The target was a protein containing a GntR-type helix-turn-helix domain, a fold common among bacterial transcriptional regulators. Its binding site lay mainly on helices and extended onto neighbouring loops and strands, mixing hydrophobic side chains with hydroxyl groups and charges of both signs.

Target sequence: MKIIINHSSMIPIYEQIVEQVKALIRNGKLKENDNLPSVRSLAKELKISALTVKKAYDNLENEGFTVTIHGKGTYVTATNTELLLEEQKKELESDLERVIQKGRCYGISDEDIKKLFELILEG

The starting design was a helical minibinder of 67 residues: SADVQAEVDALIAEYEQDRRRALAAGLPPESPLNILRGVRKLVGGDQDEDDREFRRLLRRRARELAQ

The predicted pose of the binder on its target:
């Protein structure tokens, strides 16, 4: 698991960890039942406080992205992976609708909007 | 080992600094027993002698703080 801490960021380190783990789950690099590093191991790797890593892992578990099994470790859950994917699809749909309405405001026909999408998808 | 002892000492010192900041801000400090709860997460997946020593020492120190 690759986490990059930006010490000059205004974002608290624990939030950087939470968001990067969520991104790894969202893009499939962390999958259901994948085992996260221990809090101690990650803290050593990142050269940060174990309390900071603990806070990040507590947040992930409270939000339902992970579960901790005593003596085994912390694991990615399936339930919030599916919710993350569904939220991404809804956000994409909203962005598409917004772009389509923008094109209509510019006077671009629906047919020409379709042609633009086809061109972009071909890439 | 001396490395594990120093790691535990640093963690306890950080907790005590956080406690002092919370008290100065008029906020309730985190209980030392929350360190013990976090130890369960720290131990998960860690099975060598250093990890067991770390867990034992941290638990002892957190209990001392809770008294």
């Amino acid at each position: 698991m690759k986490i990059i801490i930006n010490h000059s960021s205004m974002i608290p380190i624990y939030e950087q960890i939470v968001e990067q783990v969520k991104a790894l789950i969202r893009n499939g690099k962390l999958k259901e039942n994948d085992n996260l590093p221990s809090v101690r191991s990650l803290a050593k790797e990142l050269k940060i406080s174990a309390l900071t890593v603990k806070k990040a892992y507590d947040n992930l578990e409270n939000e339902g992205f992970t579960v901790t099994i005593h003596g085994k470790g912390t694991y990615v859950t399936a339930t919030n992976t599916e919710l993350l994917l569904e939220e991404q699809k809804k956000e994409l749909e909203s962005d598409l609708e917004r772009v389509i309405q923008k094109g209509r405001c510019y006077g671009i026909s629906d047919e020409d909007i379709k042609k633009l999408f086809e061109l972009i998808l071909e890439g | 080992s001396a490395d594990v002892q120093a790691e535990v000492d640093a963690l306890i010192a950080e907790y005590e600094q956080d406690r002092r900041r919370a008290l100065a801000a008029g906020l309730p400090p985190e209980s030392p027993l929350n360190i013990l709860r976090g130890v369960r997460k720290l131990v998960g997946g860690d099975q060598d002698e250093d990890d067991r020593e770390f867990r034992r020492l941290l638990r002892r120190r957190a209990r001392e703080l809770a008294q």

The binder's first helix met target Arg40, Ser49 and Leu51. Its second helix reached target Val39, Asp58, Glu61 and Thr68, and its third also lay against target Arg40. All structures and changes in binding described here came from computation, with no experimental measurement.

## Step 1: Positions 14 and 41

Swapping binder Glu14 to Ile and Lys41 to Asn decreased predicted affinity relative to the start. Glu14 had hydrogen-bonded to target Ser49 and rested against Leu51, while Lys41 had formed salt bridges with target Asp58 and Glu61. The variant could not be placed reliably on the target. Both swaps removed a charged group with polar partners, so either could have been responsible, and neither was kept.

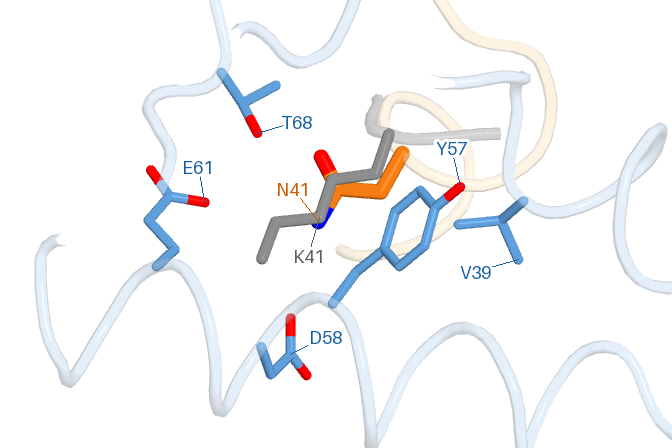
Lys41 to Asn overlaid on the earlier pose, with the old side chain in gray, the new one in orange and target residues, including Asp58, Glu61 and Thr68, in blue. Each close-up shows one of several predicted models, with close polar atoms joined by dashes; the description keeps to bonds found in a majority of the models.

## Step 2: Position 11

With Leu11 to Val, the binder was predicted to bind much more tightly. Leucine had contacted target Leu51, whereas valine lay against both Ala50 and Leu51. Nearby, binder Glu14 gained hydrogen bonds to the side chain and backbone of target Thr52, and binder Glu7 reached target Lys44. The shorter side chain may have let the first helix settle more closely. This variant became the working design.

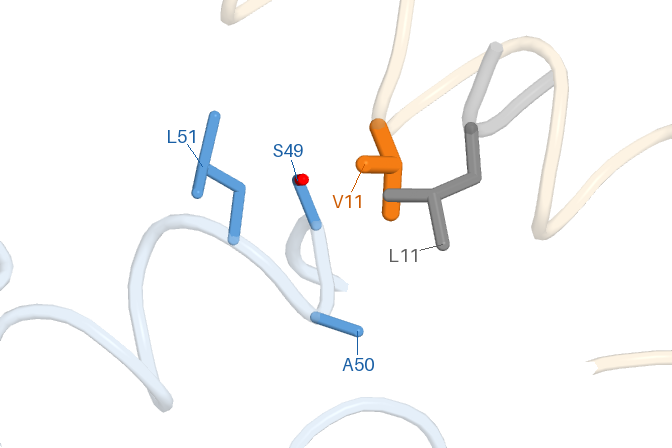
Leu11 to Val beside target Ser49, Ala50 and Leu51.

## Step 3: Positions 14 and 41

Predicted affinity fell sharply when Glu14 to Ile was combined with Lys41 to Tyr. In the working design, Glu14 hydrogen-bonded to target Ser49 and Thr52 and paired with Lys55, while Lys41 bridged to target Asp58 and Glu61. Neither replacement could form a salt bridge, although their separate costs were unresolved. No dependable pose emerged.

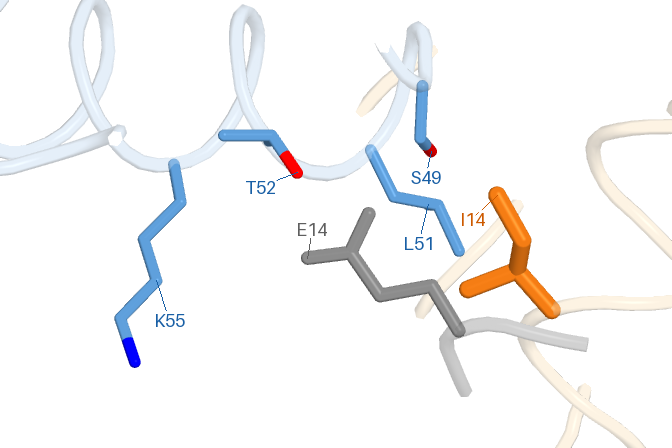
Glu14 to Ile with target Ser49, Leu51, Thr52 and Lys55.

## Step 4: Position 42

The swap of Leu42 to Lys gave a design predicted to bind far more weakly. Leucine, on the second helix, had nestled against target Val39 and Lys54. The variant's placement was uncertain, but a positive charge would plausibly be unwelcome between a hydrophobic valine and another lysine.

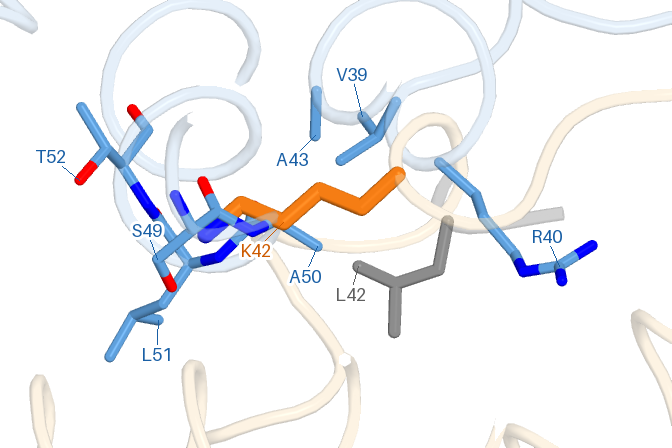
Leu42 to Lys superimposed on the earlier pose, with target residues including Val39, Arg40, Ala50 and Leu51.

## Step 5: Position 14

Changing Glu14 to Asn greatly decreased predicted affinity and left the binding mode unresolved. Asparagine can form hydrogen bonds, but it is neutral and shorter than glutamate. Polarity alone therefore seemed insufficient to engage target Ser49, Thr52 and Lys55 together.

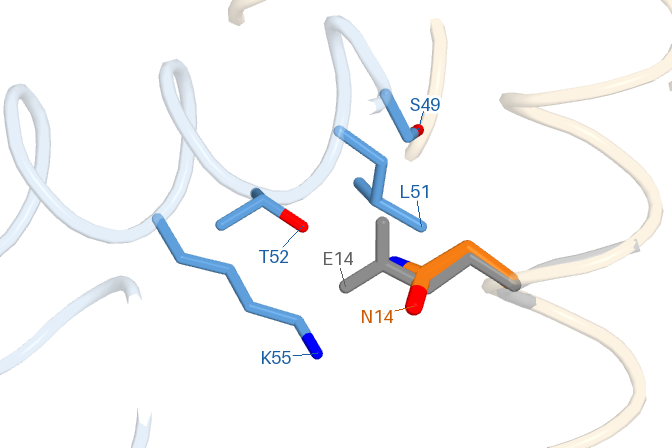
Glu14 to Asn laid over the earlier pose, near target Ser49, Leu51, Thr52 and Lys55.

## Step 6: Positions 51 and 54

A variant carrying Asp51 to Glu and Phe54 to Tyr was predicted to bind much more weakly. Both original residues had engaged target Arg40 from the third helix, aspartate through a salt bridge and phenylalanine through packing. The swaps added only a methylene and a hydroxyl, yet no reliable complex was obtained. This suggested a close geometric requirement at one or both positions.

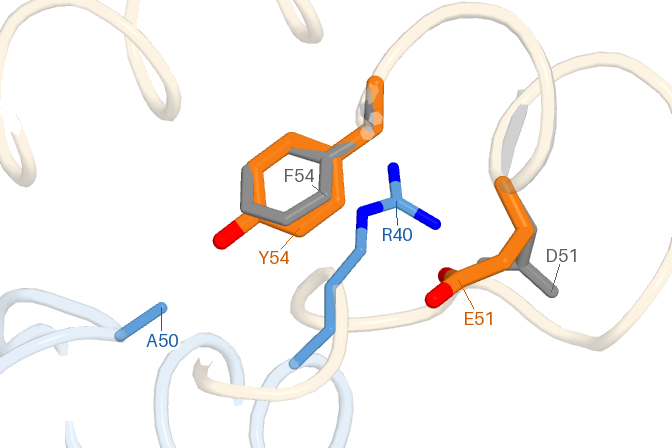
Asp51 to Glu and Phe54 to Tyr on the earlier pose, with target Arg40 and Ala50.

## Step 7: Position 41

On its own, Lys41 to Phe caused a large decrease in predicted affinity. Lysine had lain against target Thr68 while pairing with Asp58 and Glu61. An aromatic ring could offer packing but no counter-charge for those carboxylates, which may explain why the variant found no well-defined position.

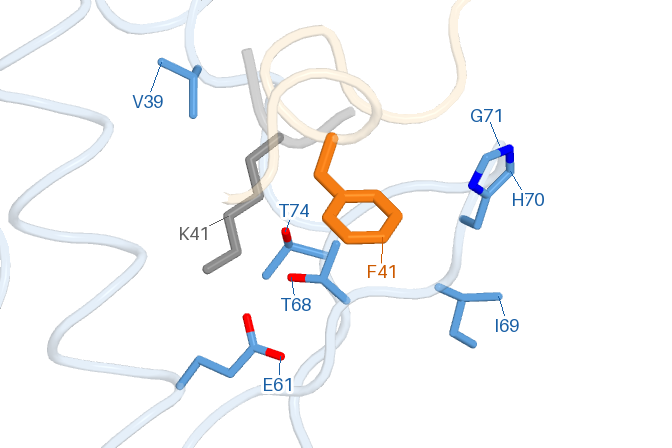
Lys41 to Phe among target residues including Val39, Glu61, Thr68 and His70.

## Step 8: Position 44

The binder was predicted to bind far more weakly after the swap of Gly44 to Gln. This loop residue had only grazed target Ser38, and the variant had no trustworthy pose, so contacts did not explain the loss. Glycine adopts backbone angles unfavorable to other residues, and the turn after the second helix may have needed that freedom.

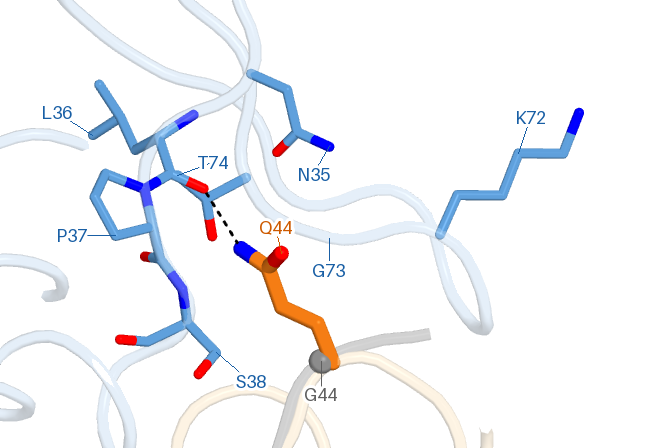
Gly44 to Gln with target residues including Pro37, Ser38, Lys72 and Gly73.

## Step 9: Position 54

Predicted affinity dropped steeply with Phe54 to Gln. The ring had rested on target Arg40, and aromatic faces are generally good partners for arginine. Although its own contacts could not be established, the flexible, polar glutamine probably failed to supply a comparable surface.

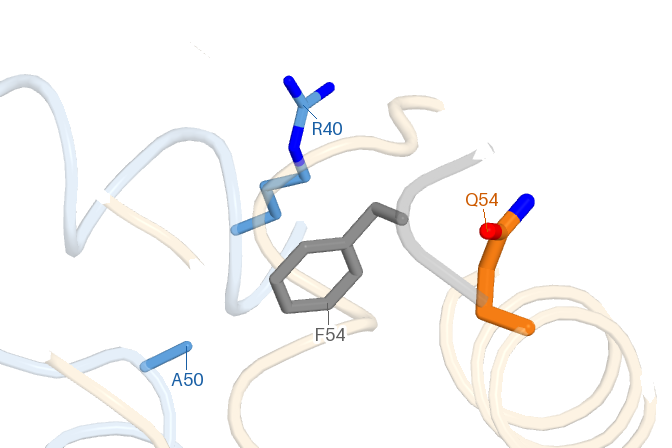
Phe54 to Gln overlaid on the earlier pose, beside target Arg40 and Ala50.

## Step 10: Position 11

Swapping Val11 to Pro made predicted binding much weaker, with no clear bound arrangement. Valine had fitted against target Ala50 and Leu51. Proline is similar in size but lacks the amide hydrogen used in helical hydrogen bonding, so it probably distorted the helix that also carried binder Glu7 and Glu14.

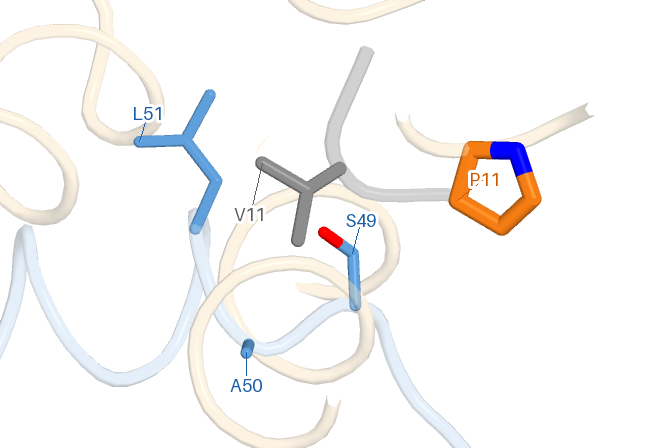
Val11 to Pro on the earlier pose, with target Ser49, Ala50 and Leu51.

## Step 11: Position 14

Made alone, Glu14 to Ile greatly decreased predicted affinity. The binder could not be positioned with confidence, consistent with a nonpolar side chain being unable to replace the bonds to target Ser49, Thr52 and Lys55. This swap was thus sufficient for a large loss like that in step 3, although that did not show the accompanying tyrosine to be harmless.

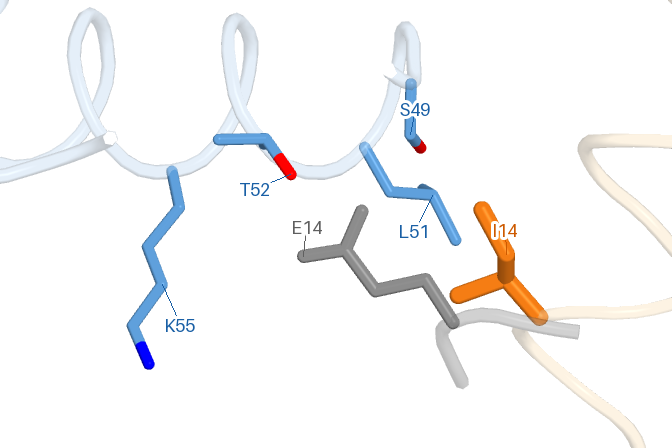
Glu14 to Ile shown with target Ser49, Leu51, Thr52 and Lys55.

## Step 12: Position 14

The Glu14 to Tyr variant was also predicted to bind far more weakly, and its pose was uncertain. Tyrosine offered a hydroxyl, but on a bulky, uncharged ring. Together with asparagine and isoleucine, it pointed to a need for a carboxylate that could accept hydrogen bonds from target Ser49 and Thr52 while pairing with Lys55.

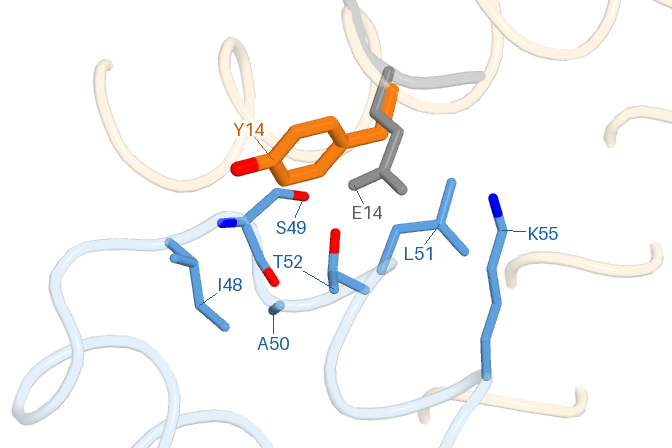
Glu14 to Tyr superimposed on the earlier pose, with target residues including Ser49, Leu51, Thr52 and Lys55.

## Step 13: Positions 7 and 43

Together, Glu7 to Asp and Val43 to Glu sharply lowered predicted affinity. Glu7 had formed a salt bridge with target Arg40 and touched Lys44, whereas Val43 had only brushed target Ser38 and Arg40. Aspartate may have been too short, or the new charge may have disturbed the binder's loop. Without a reliable pose or separate swaps, these explanations could not be distinguished.

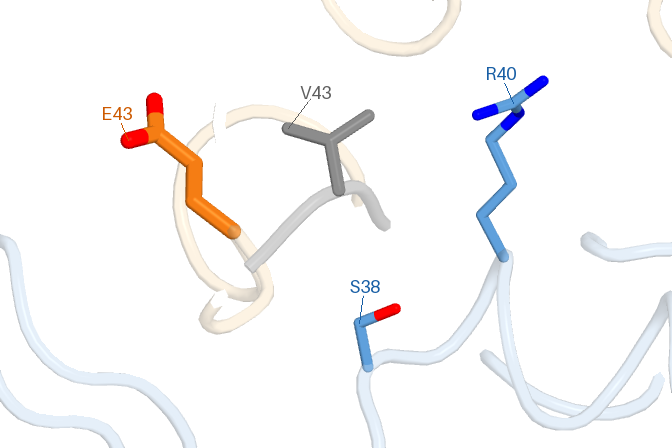
Val43 to Glu laid over the earlier pose, near target Ser38 and Arg40.

## Step 14: Positions 41 and 50

Much weaker binding was predicted for Lys41 to Arg combined with Asp50 to Gln. Arginine retained the charge that had paired with target Asp58 and Glu61, but its broader tip may have fitted poorly. Asp50 had made only marginal contact with target Arg40, though it might have stabilized the binder's third helix. The complex was poorly defined, and neither swap could be singled out.

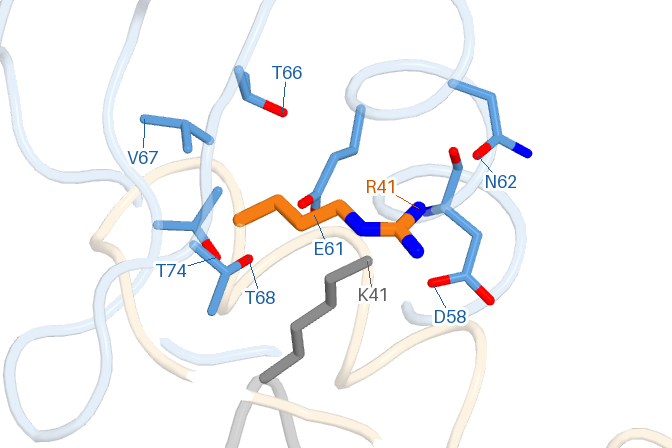
Lys41 to Arg on the earlier pose, with target residues including Asp58, Glu61 and Thr68.

## Step 15: Positions 50 and 54

Pairing Asp50 to Lys with Phe54 to Ile produced a large decrease in predicted affinity and no credible pose. One swap put a positive charge near target Arg40, and the other removed the ring that had lain against it. Either could have been costly. The working design still differed from the start only by Val11.

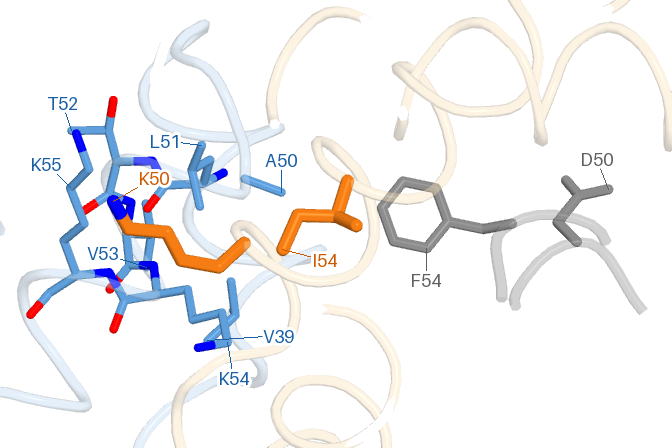
Asp50 to Lys and Phe54 to Ile overlaid on the earlier pose, with target residues including Val39, Ala50, Leu51 and Lys54.

## Step 16: Position 42

With Leu42 to Tyr, the design was predicted to bind more tightly. Tyrosine preserved leucine's packing against target Val39 and Lys54, extended it to Tyr57, Asp58 and Thr68, and hydrogen-bonded to Asp58. The backbone hydrogen bond at this position shifted from target Arg40 to Val39. A ring with a polar tip appeared to suit this partly hydrophobic, acid-edged surface better than leucine or lysine. Tyr42 joined Val11 in the working design.

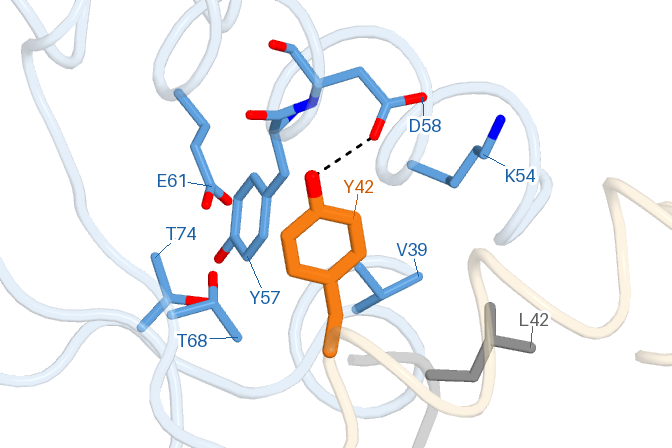
Leu42 to Tyr, with the previous binder laid onto the new pose, among target residues including Val39, Lys54, Tyr57, Asp58 and Thr68.

## Step 17: Positions 35 and 36

Swapping Ile35 to Val and Leu36 to Ala greatly increased predicted affinity. Neither original residue had contacted the target consistently, nor did Ala36, but Val35 now met target Leu51. Binder Val39 also gained packing against target Leu51 and Lys54, and binder Val43 against target Arg40, while binder Glu7 lost contact with target Lys44. Smaller side chains may have let the second helix seat more closely, although their individual contributions were unknown. Both swaps were kept.

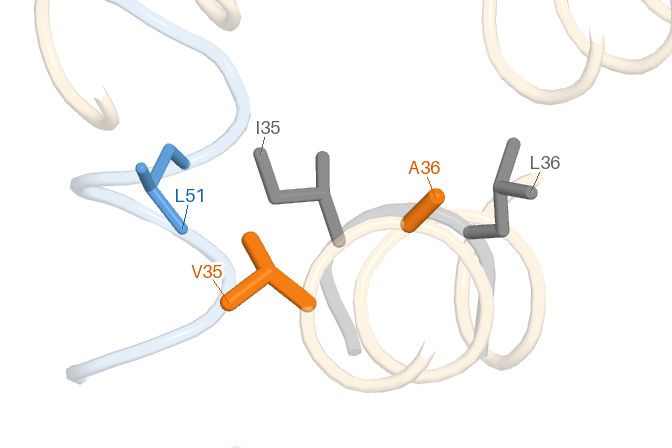
Ile35 to Val and Leu36 to Ala with target Leu51.

## The resulting design and the target's preferences

The best design of the series carried Leu11 to Val, Ile35 to Val, Leu36 to Ala and Leu42 to Tyr. It was predicted to bind much more tightly than the start, through a confidently modelled interface.

Final sequence: SADVQAEVDAVIAEYEQDRRRALAAGLPPESPLNVARGVRKYVGGDQDEDDREFRRLLRRRARELAQ

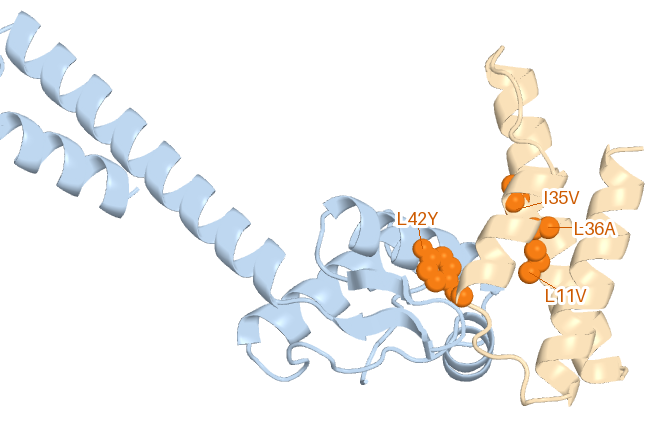
The whole final complex, with the target in pale blue, the binder in pale orange and side chains differing from the start as orange spheres.

The predictions favored compact hydrophobic side chains around target Leu51, supplied by valines at binder positions 11, 35 and 39, with alanine accompanying them at position 36. At position 42 they favored a larger residue, tyrosine, which combined broad packing with a hydrogen bond to target Asp58.

Around these contacts, the models favored specific partners for the target's polar groups. Binder Glu14 engaged target Ser49, Thr52 and Lys55, the last also pairing with binder Asp18. Binder Lys41 retained a salt bridge to target Glu61. Target Arg40 was held by two binder acids, Glu7 and Asp51, with packing from Val43 and the ring of Phe54.

The predictions argued against neutral replacements for Glu14, phenylalanine at position 41, lysine at 42, proline at 11, and glutamine in place of Gly44 or Phe54. Even charge-preserving swaps at positions 7, 41 and 51 warranted caution, although each was tested only alongside another change. Overall, predicted affinity increased when packing was adjusted while the charged anchors and the loop glycine stayed in place.